Researcher: What is the target, and where does the binder sit?

Modeller: It is a lipocalin-like domain-containing protein from Flavobacteriaceae. A helical minibinder lies across several of its strands and the adjoining loops. Structures and outcomes here are all computed, with no experimental measurement behind them.

Researcher: The target sequence is: MILSFISCSEKIVGEWNVHKYQITKPGVENITLTNIGTMTFKSNHKGEKNLDYTVLGMQKKDNVSFTWKLTENYITIDSENSDFAKTWIILENKNSSQIWKSTNGENEVQTLELSK

The starting binder is: MSKETVLEFANLYELILENVAKSEEEARKIMKEILKDDEGMSEEEADRMMEEIEKIVKEREEN

Predicted complex (target, then binder):
Amino acid sequence: MILSFISCSEKIVGEWNVHKYQITKPGVENITLTNIGTMTFKSNHKGEKNLDYTVLGMQKKDNVSFTWKLTENYITIDSENSDFAKTWIILENKNSSQIWKSTNGENEVQTLELSK
Amino acid sequence: MSKETVLEFANLYELILENVAKSEEEARKIMKEILKDDEGMSEEEADRMMEEIEKIVKEREEN
Repeated sequence: MILSFISCSEKIVGEWNVHKYQITKPGVENITLTNIGTMTFKSNHKGEKNLDYTVLGMQKKDNVSFTWKLTENYITIDSENSDFAKTWIILENKNSSQIWKSTNGENEVQTLELSK
Repeated sequence: MSKETVLEFANLYELILENVAKSEEEARKIMKEILKDDEGMSEEEADRMMEEIEKIVKEREEN
């Protein structure tokens, strides 16, 4: 009777402000962006994002829909042409706060903080 | 599977070890679930990939 997605996904469903997007690389100053837009997670495992941010002089506007899968320890986002379309390790999963980390092939760590 | 892709998996595995897992056993379980769920690997394929990931991480720790 109990579906794992129902129990795990209740907190993430809704509209979140992407309060912080941080990029950390050894030996380099951190890049920290604040309040870059919103991500909305729907109970049908679809979502929408409206993000506008600049990294290293390159402005990025990401208004592309996505799908998502959530487990206890990670969330995977699938989207075209998005810096966020990858697997994120969940450090905090609360009703009003989300903290996730991921990485890429550049020996960089990305941190996302979402708030309601 | 390219060498760069395996290195990316090793990086993710280290994040799991450092931030989430209470043991190497737990970290391995989480990483295998990701490999199966996100990369479509069979149990056997995920086990072989974990061997490569763990080799990379051990080599990093030795240097």

How do they meet?

Modeller: Binder helix 1 covers target I89, L91 and the stretch from K101 to G105. Helix 2 meets target K69, N73, Y74, T76 and T87. Numbering each chain sequentially, every residue from 69 upward belongs to the target.

Researcher: The starting binder is our working design. The first variant changes L to P at position 12 and I to V at position 34. L12 touches target I89, and I34 touches Y74 and T87.

Modeller: That brings a large predicted loss, with no reliable placement of the binder. Proline probably disrupts helix 1, though the shorter valine may contribute.

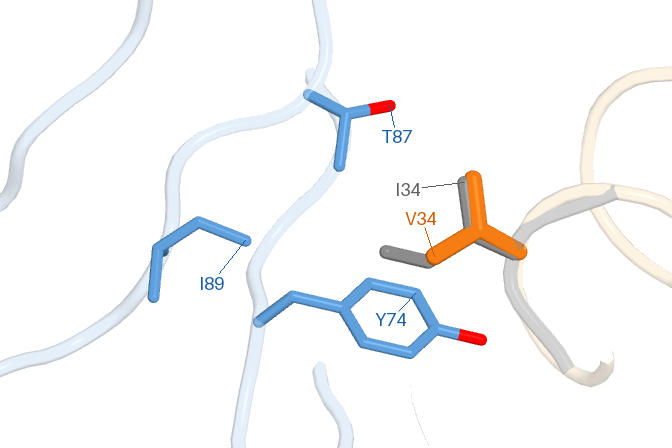
I to V at position 34, overlaid on the working design's pose near target Y74, T87 and I89, with the old side chain gray, the new one orange and target residues blue. Dashes in these pictures mark polar contacts in a single prediction; the text follows the consensus of the predictions, so the two can differ.

Researcher: What about L to E at position 15 with V to F at position 20? L15 lies against target K101, S102 and T103, and V20 against N73 and I89.

Modeller: The modelled interaction gets far weaker, and the binder's position becomes uncertain. Burying a charge or crowding in a ring could each be responsible.

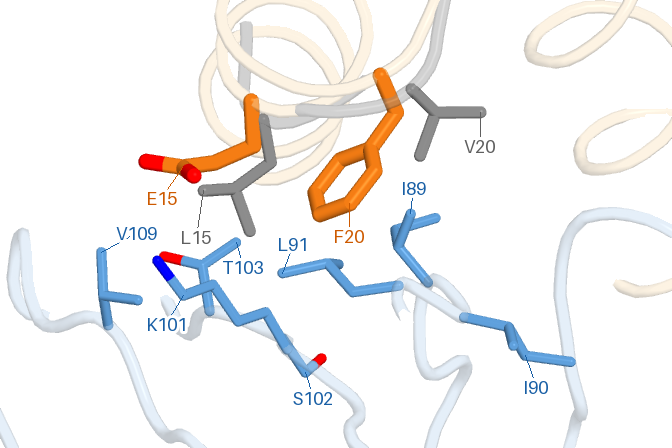
Replacements at positions 15 and 20, overlaid on the working design's pose near target I89, K101 and T103.

Researcher: Take E to S at position 33, where the glutamate only grazes target Y74.

Modeller: It is a predicted loss. Serine makes backbone and side-chain hydrogen bonds with Y74, so the contacts don't explain the result.

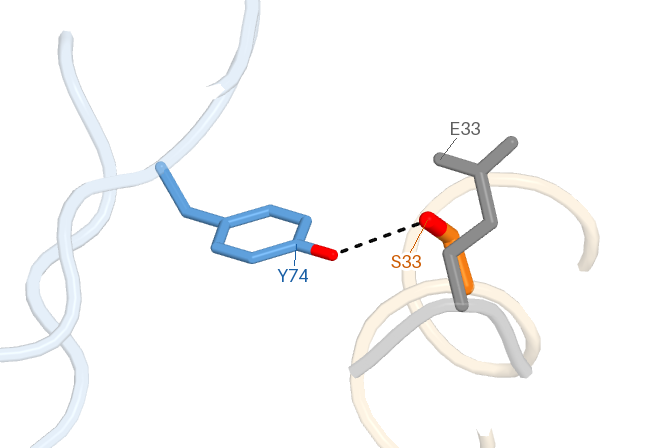
E to S at position 33, beside target Y74.

Researcher: Next come N to D at position 11 and N to Y at position 19. These asparagines touch target T103 and L91, respectively.

Modeller: The modelled interaction gets stronger, and this becomes the working design. D11 keeps T103, adds G105 and hydrogen-bonds to the backbone of E106 and N107. Y19 spans L91 and K101, while binder L12 picks up T103. A carboxylate suits a loop's backbone amides, and a ring suits leucine and lysine's carbon chain, so either replacement could be helping.

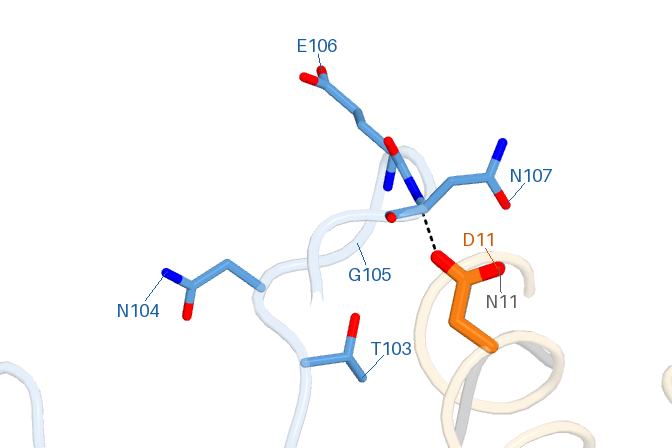
N to D at position 11, beside the target loop from T103 to N107.

Researcher: Now try L to W at position 12 and I to A at position 16. Both old residues contact target I89, and L12 also meets T103.

Modeller: The predicted loss is large, leaving no dependable pose. Tryptophan may be too bulky, and alanine may leave a gap over I89.

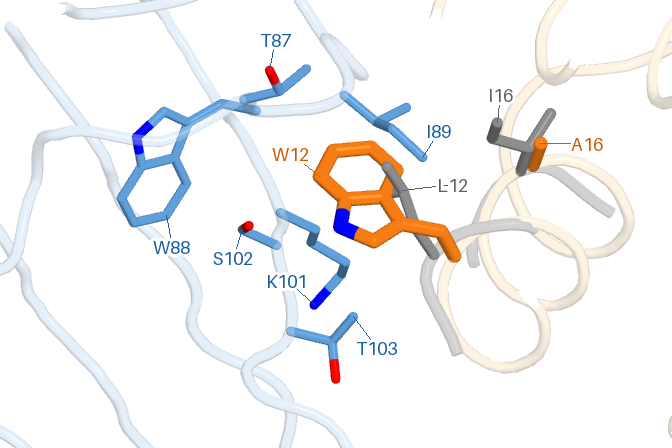
Replacements at positions 12 and 16, near target T87, I89 and T103.

Researcher: And E to Y at position 8? The glutamate now just brushes target T103, N104 and G105.

Modeller: A predicted gain, so Y8 joins the working design. It rests on T103, probably giving the threonine a broader, steadier surface than flexible glutamate does.

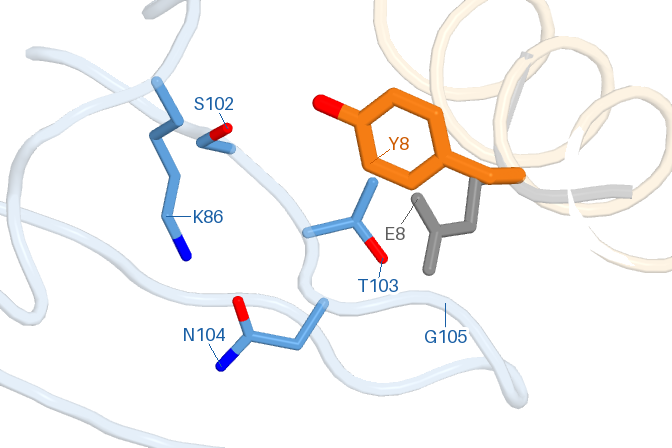
E to Y at position 8, near target T103, N104 and G105.

Researcher: Consider I to F at position 16 with I to L at position 30. I16 touches target I89, and I30 touches N73.

Modeller: The modelled interaction weakens. F16 keeps I89 and reaches Y74, while L30 keeps N73, which binder V20 also meets. However, binder L12 loses T103 and D37 loses its hydrogen bond to Y74. The new shapes may nudge the helices out of place.

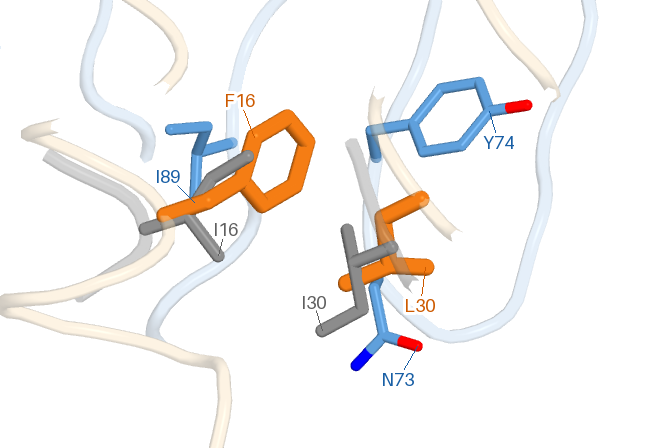
Replacements at positions 16 and 30, with target N73, Y74 and I89.

Researcher: What follows from L to T at position 15 and I to K at position 34? L15 currently meets target K101, S102 and V109, and I34 meets Y74 and T87.

Modeller: A large predicted loss, with no trustworthy docking arrangement. Both replacements put polar groups where hydrocarbon sat, which probably undermines packing.

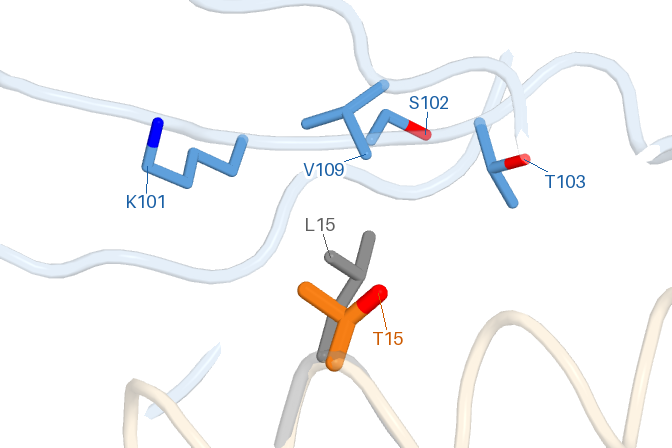
L to T at position 15, overlaid on the working design's pose near target K101, S102 and V109.

Researcher: Suppose we change V to E at position 20, where valine rests against target I89.

Modeller: The modelled interaction gets weaker. Glutamate still touches I89, and it contacts and hydrogen-bonds to N73. That bond may not repay the cost of drawing a charge out of water beside isoleucine.

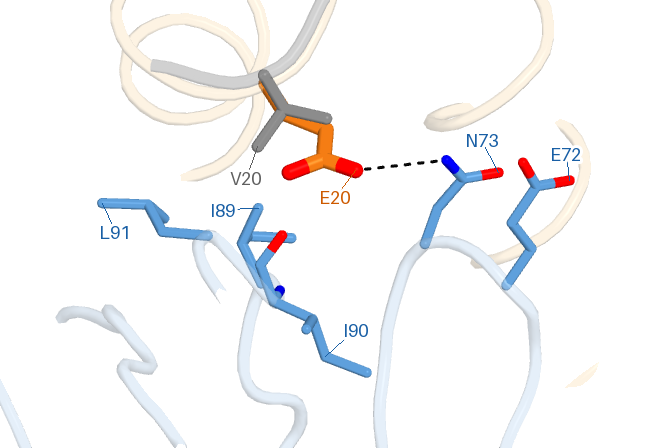
V to E at position 20, near target N73 and I89.

Researcher: This variant pairs E to S at position 33 with D to V at position 38. E33 now has a backbone hydrogen bond to target Y74. D38 forms a salt bridge with K69, hydrogen-bonds to T76 and T87, and lies against T76.

Modeller: Together they give a predicted gain, and both enter the working design. S33 nestles against Y74 with backbone and side-chain hydrogen bonds. V38 only skims Y74, T76 and T87, and binder D37 loses its bond to Y74. Since serine alone gave a loss earlier, removing a partly buried charge may matter, but helix 1 has also changed since then.

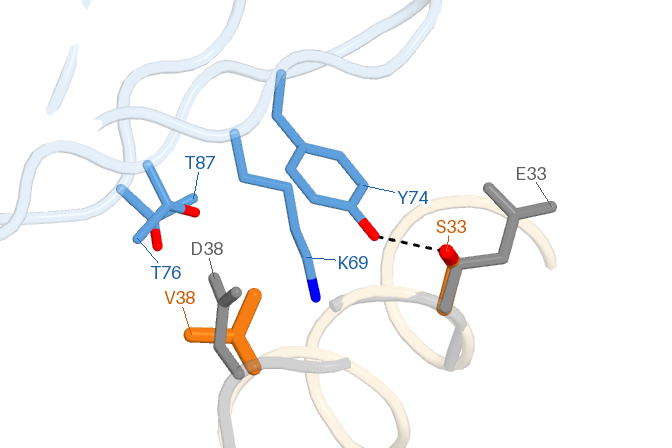
Replacements at positions 33 and 38, with target K69, Y74, T76 and T87.

Researcher: How about L to K at position 15 and Y to W at position 19? L15 touches target S102, T103 and V109, and Y19 covers L91 and K101.

Modeller: The modelled interaction becomes much weaker. K15 keeps T103 and hydrogen-bonds to N107, while W19 meets I89, K101, S102 and V109. Despite some new contacts elsewhere, binder D11 loses T103 and its N107 bond, and I34 loses T87. The rearrangement seems to disturb the existing fit.

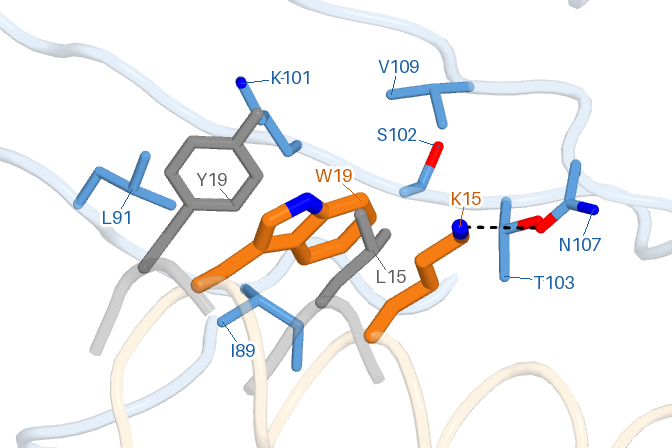
Replacements at positions 15 and 19, near target I89, K101, N107 and V109.

Researcher: Take D to T at position 11 with I to F at position 34. D11 touches target T103 and G105 and bonds to the E106 and N107 backbone. I34 sits on Y74 and T87.

Modeller: The pair produces a large predicted loss. T11 retains only T103 and the E106 bond. F34 keeps the same partners, and binder L15 gains I89 and I30 gains Y74, but S33 loses its Y74 bonds and V20 leaves I89. A looser hold on the loop or a ring displacing helix 2 could explain it.

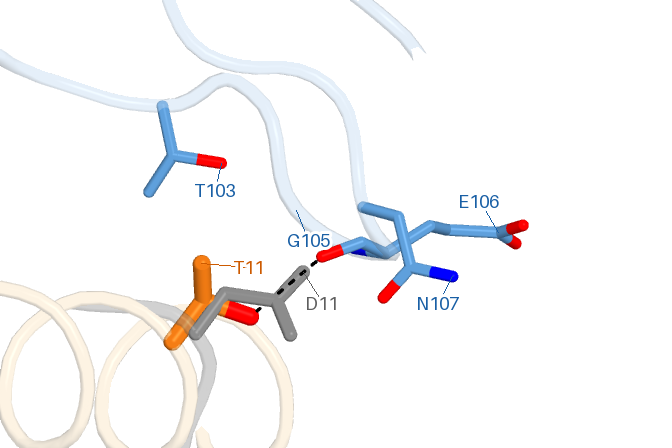
D to T at position 11, with target T103, G105, E106 and N107.

Researcher: Next are L to I at position 15 and D to H at position 37. L15 contacts target S102, T103 and V109, while D37 hardly reaches K69 and Y74.

Modeller: The modelled interaction strengthens, and the working design takes both. I15 trades T103 for I89 and K101, keeping S102 and V109. H37 only grazes Y74, but binder V38 now settles against it. Isoleucine's branching may fit the strands better, although the replacements aren't tested separately.

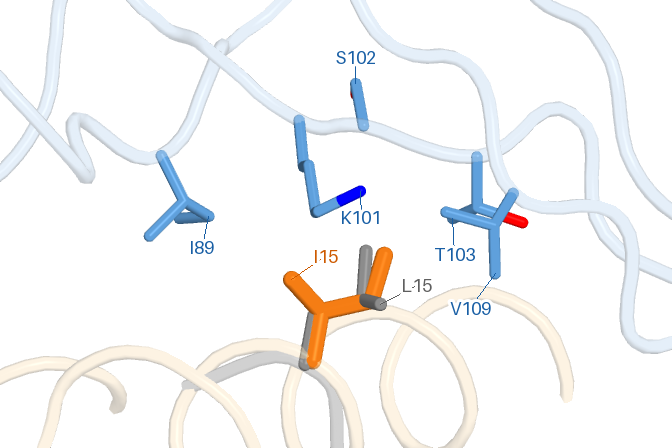
L to I at position 15, with target I89, K101, S102 and V109.

Researcher: And Y to M at position 19 with R to Y at position 60? Y19 lies on target L91 and K101, and R60, in helix 3, scarcely reaches N107.

Modeller: That is a predicted loss. M19 keeps the same partners and Y60 remains marginal, but binder I15 loses K101. Flexible methionine may support this patch less well than a flat ring.

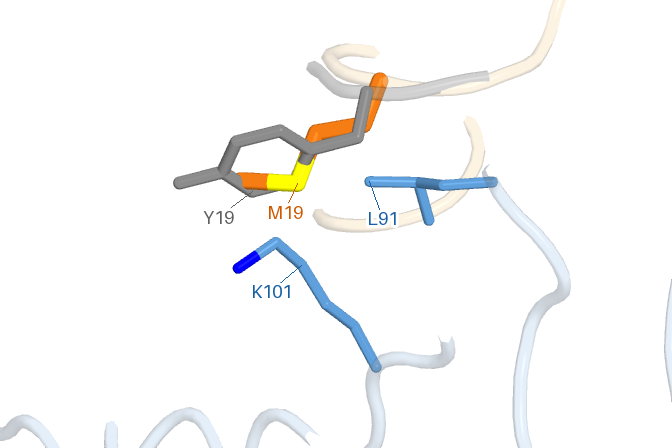
Y to M at position 19, beside target L91 and K101.

Researcher: What about I to L at position 15 and S to E at position 33? I15 meets target I89, K101, S102 and V109, and S33 touches and hydrogen-bonds to Y74.

Modeller: Restoring those original residues weakens the modelled interaction. L15 loses I89, E33 makes only glancing contact with Y74, and binder V20 loses a contact with L91. This suggests that isoleucine, serine or both are useful in this setting.

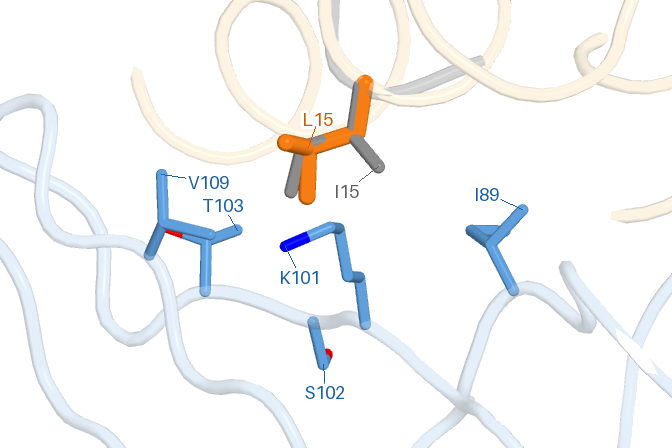
I to L at position 15, near target I89, K101 and V109.

Researcher: Try D to N at position 11 and L to E at position 12. D11 holds the target loop at T103, G105, E106 and N107, and L12 touches I89 and T103.

Modeller: A large predicted loss follows, and no convincing pose emerges. The starting binder docks with N11, so the charge beside I89 is the likelier cause.

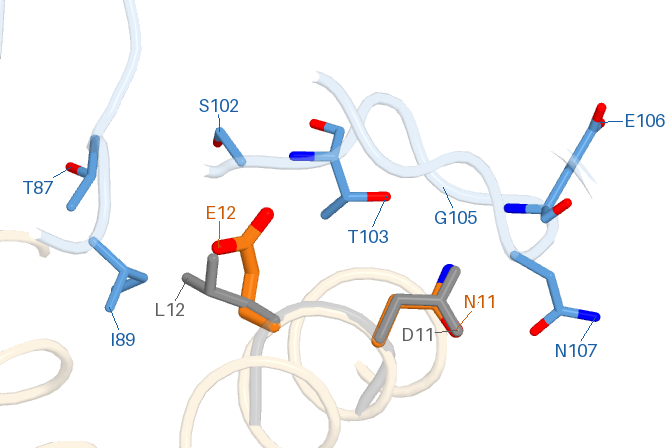
Replacements at positions 11 and 12, overlaid on the working design's pose near target I89, T103 and E106.

Researcher: What about K to R at position 55, in helix 3? The lysine has no lasting target contact.

Modeller: The modelled interaction is essentially unchanged, and K55 stays. Arginine keeps the charge and likewise finds no regular partner.

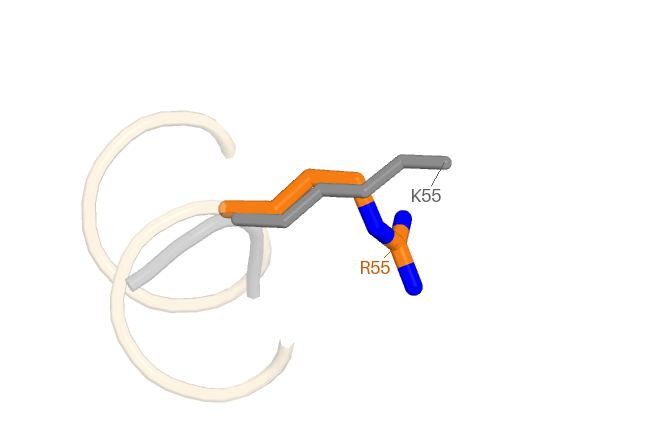
K to R at position 55, with no target residue close enough to draw.

Researcher: Which design comes out best?

Modeller: The one carrying Y8, D11, I15, Y19, S33, H37 and V38. It has a confidently modelled interface and a large predicted gain over the start.

Its sequence is: MSKETVLYFADLYEIILEYVAKSEEEARKIMKSILKHVEGMSEEEADRMMEEIEKIVKEREEN

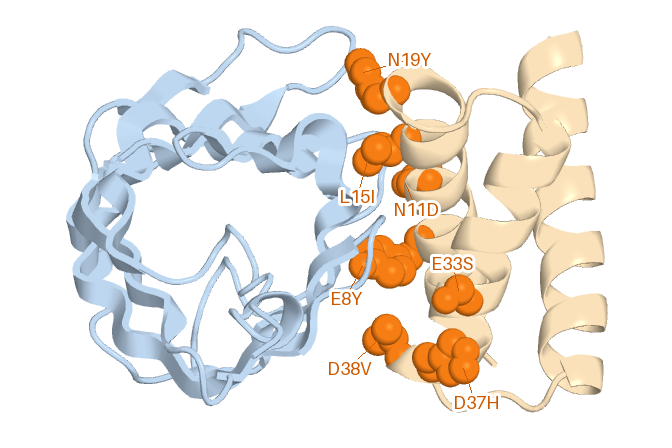
The final complex, with the target pale blue, the binder pale orange and side chains that differ from the start as orange spheres.

Researcher: So what does this target want from a binder?

Modeller: The predictions favor medium-sized hydrophobic side chains around target I89, supplied by binder L12, I15, I16 and V20. They favor tyrosine at position 8 against T103, tyrosine at 19 over L91 and K101, and aspartate at 11 bonding to the E106 and N107 backbone. On helix 2, they favor I30 against N73 and I34 against Y74 and T87, with small S33 and V38 together around Y74.

Most of those preferences come from paired replacements, so individual credit is uncertain. The predictions argue against proline in helix 1, and against charges or bulky rings at positions 12, 16, 20 and 34 or charges at 15, wherever those were tried. An added hydrogen bond alone does not ensure a predicted gain.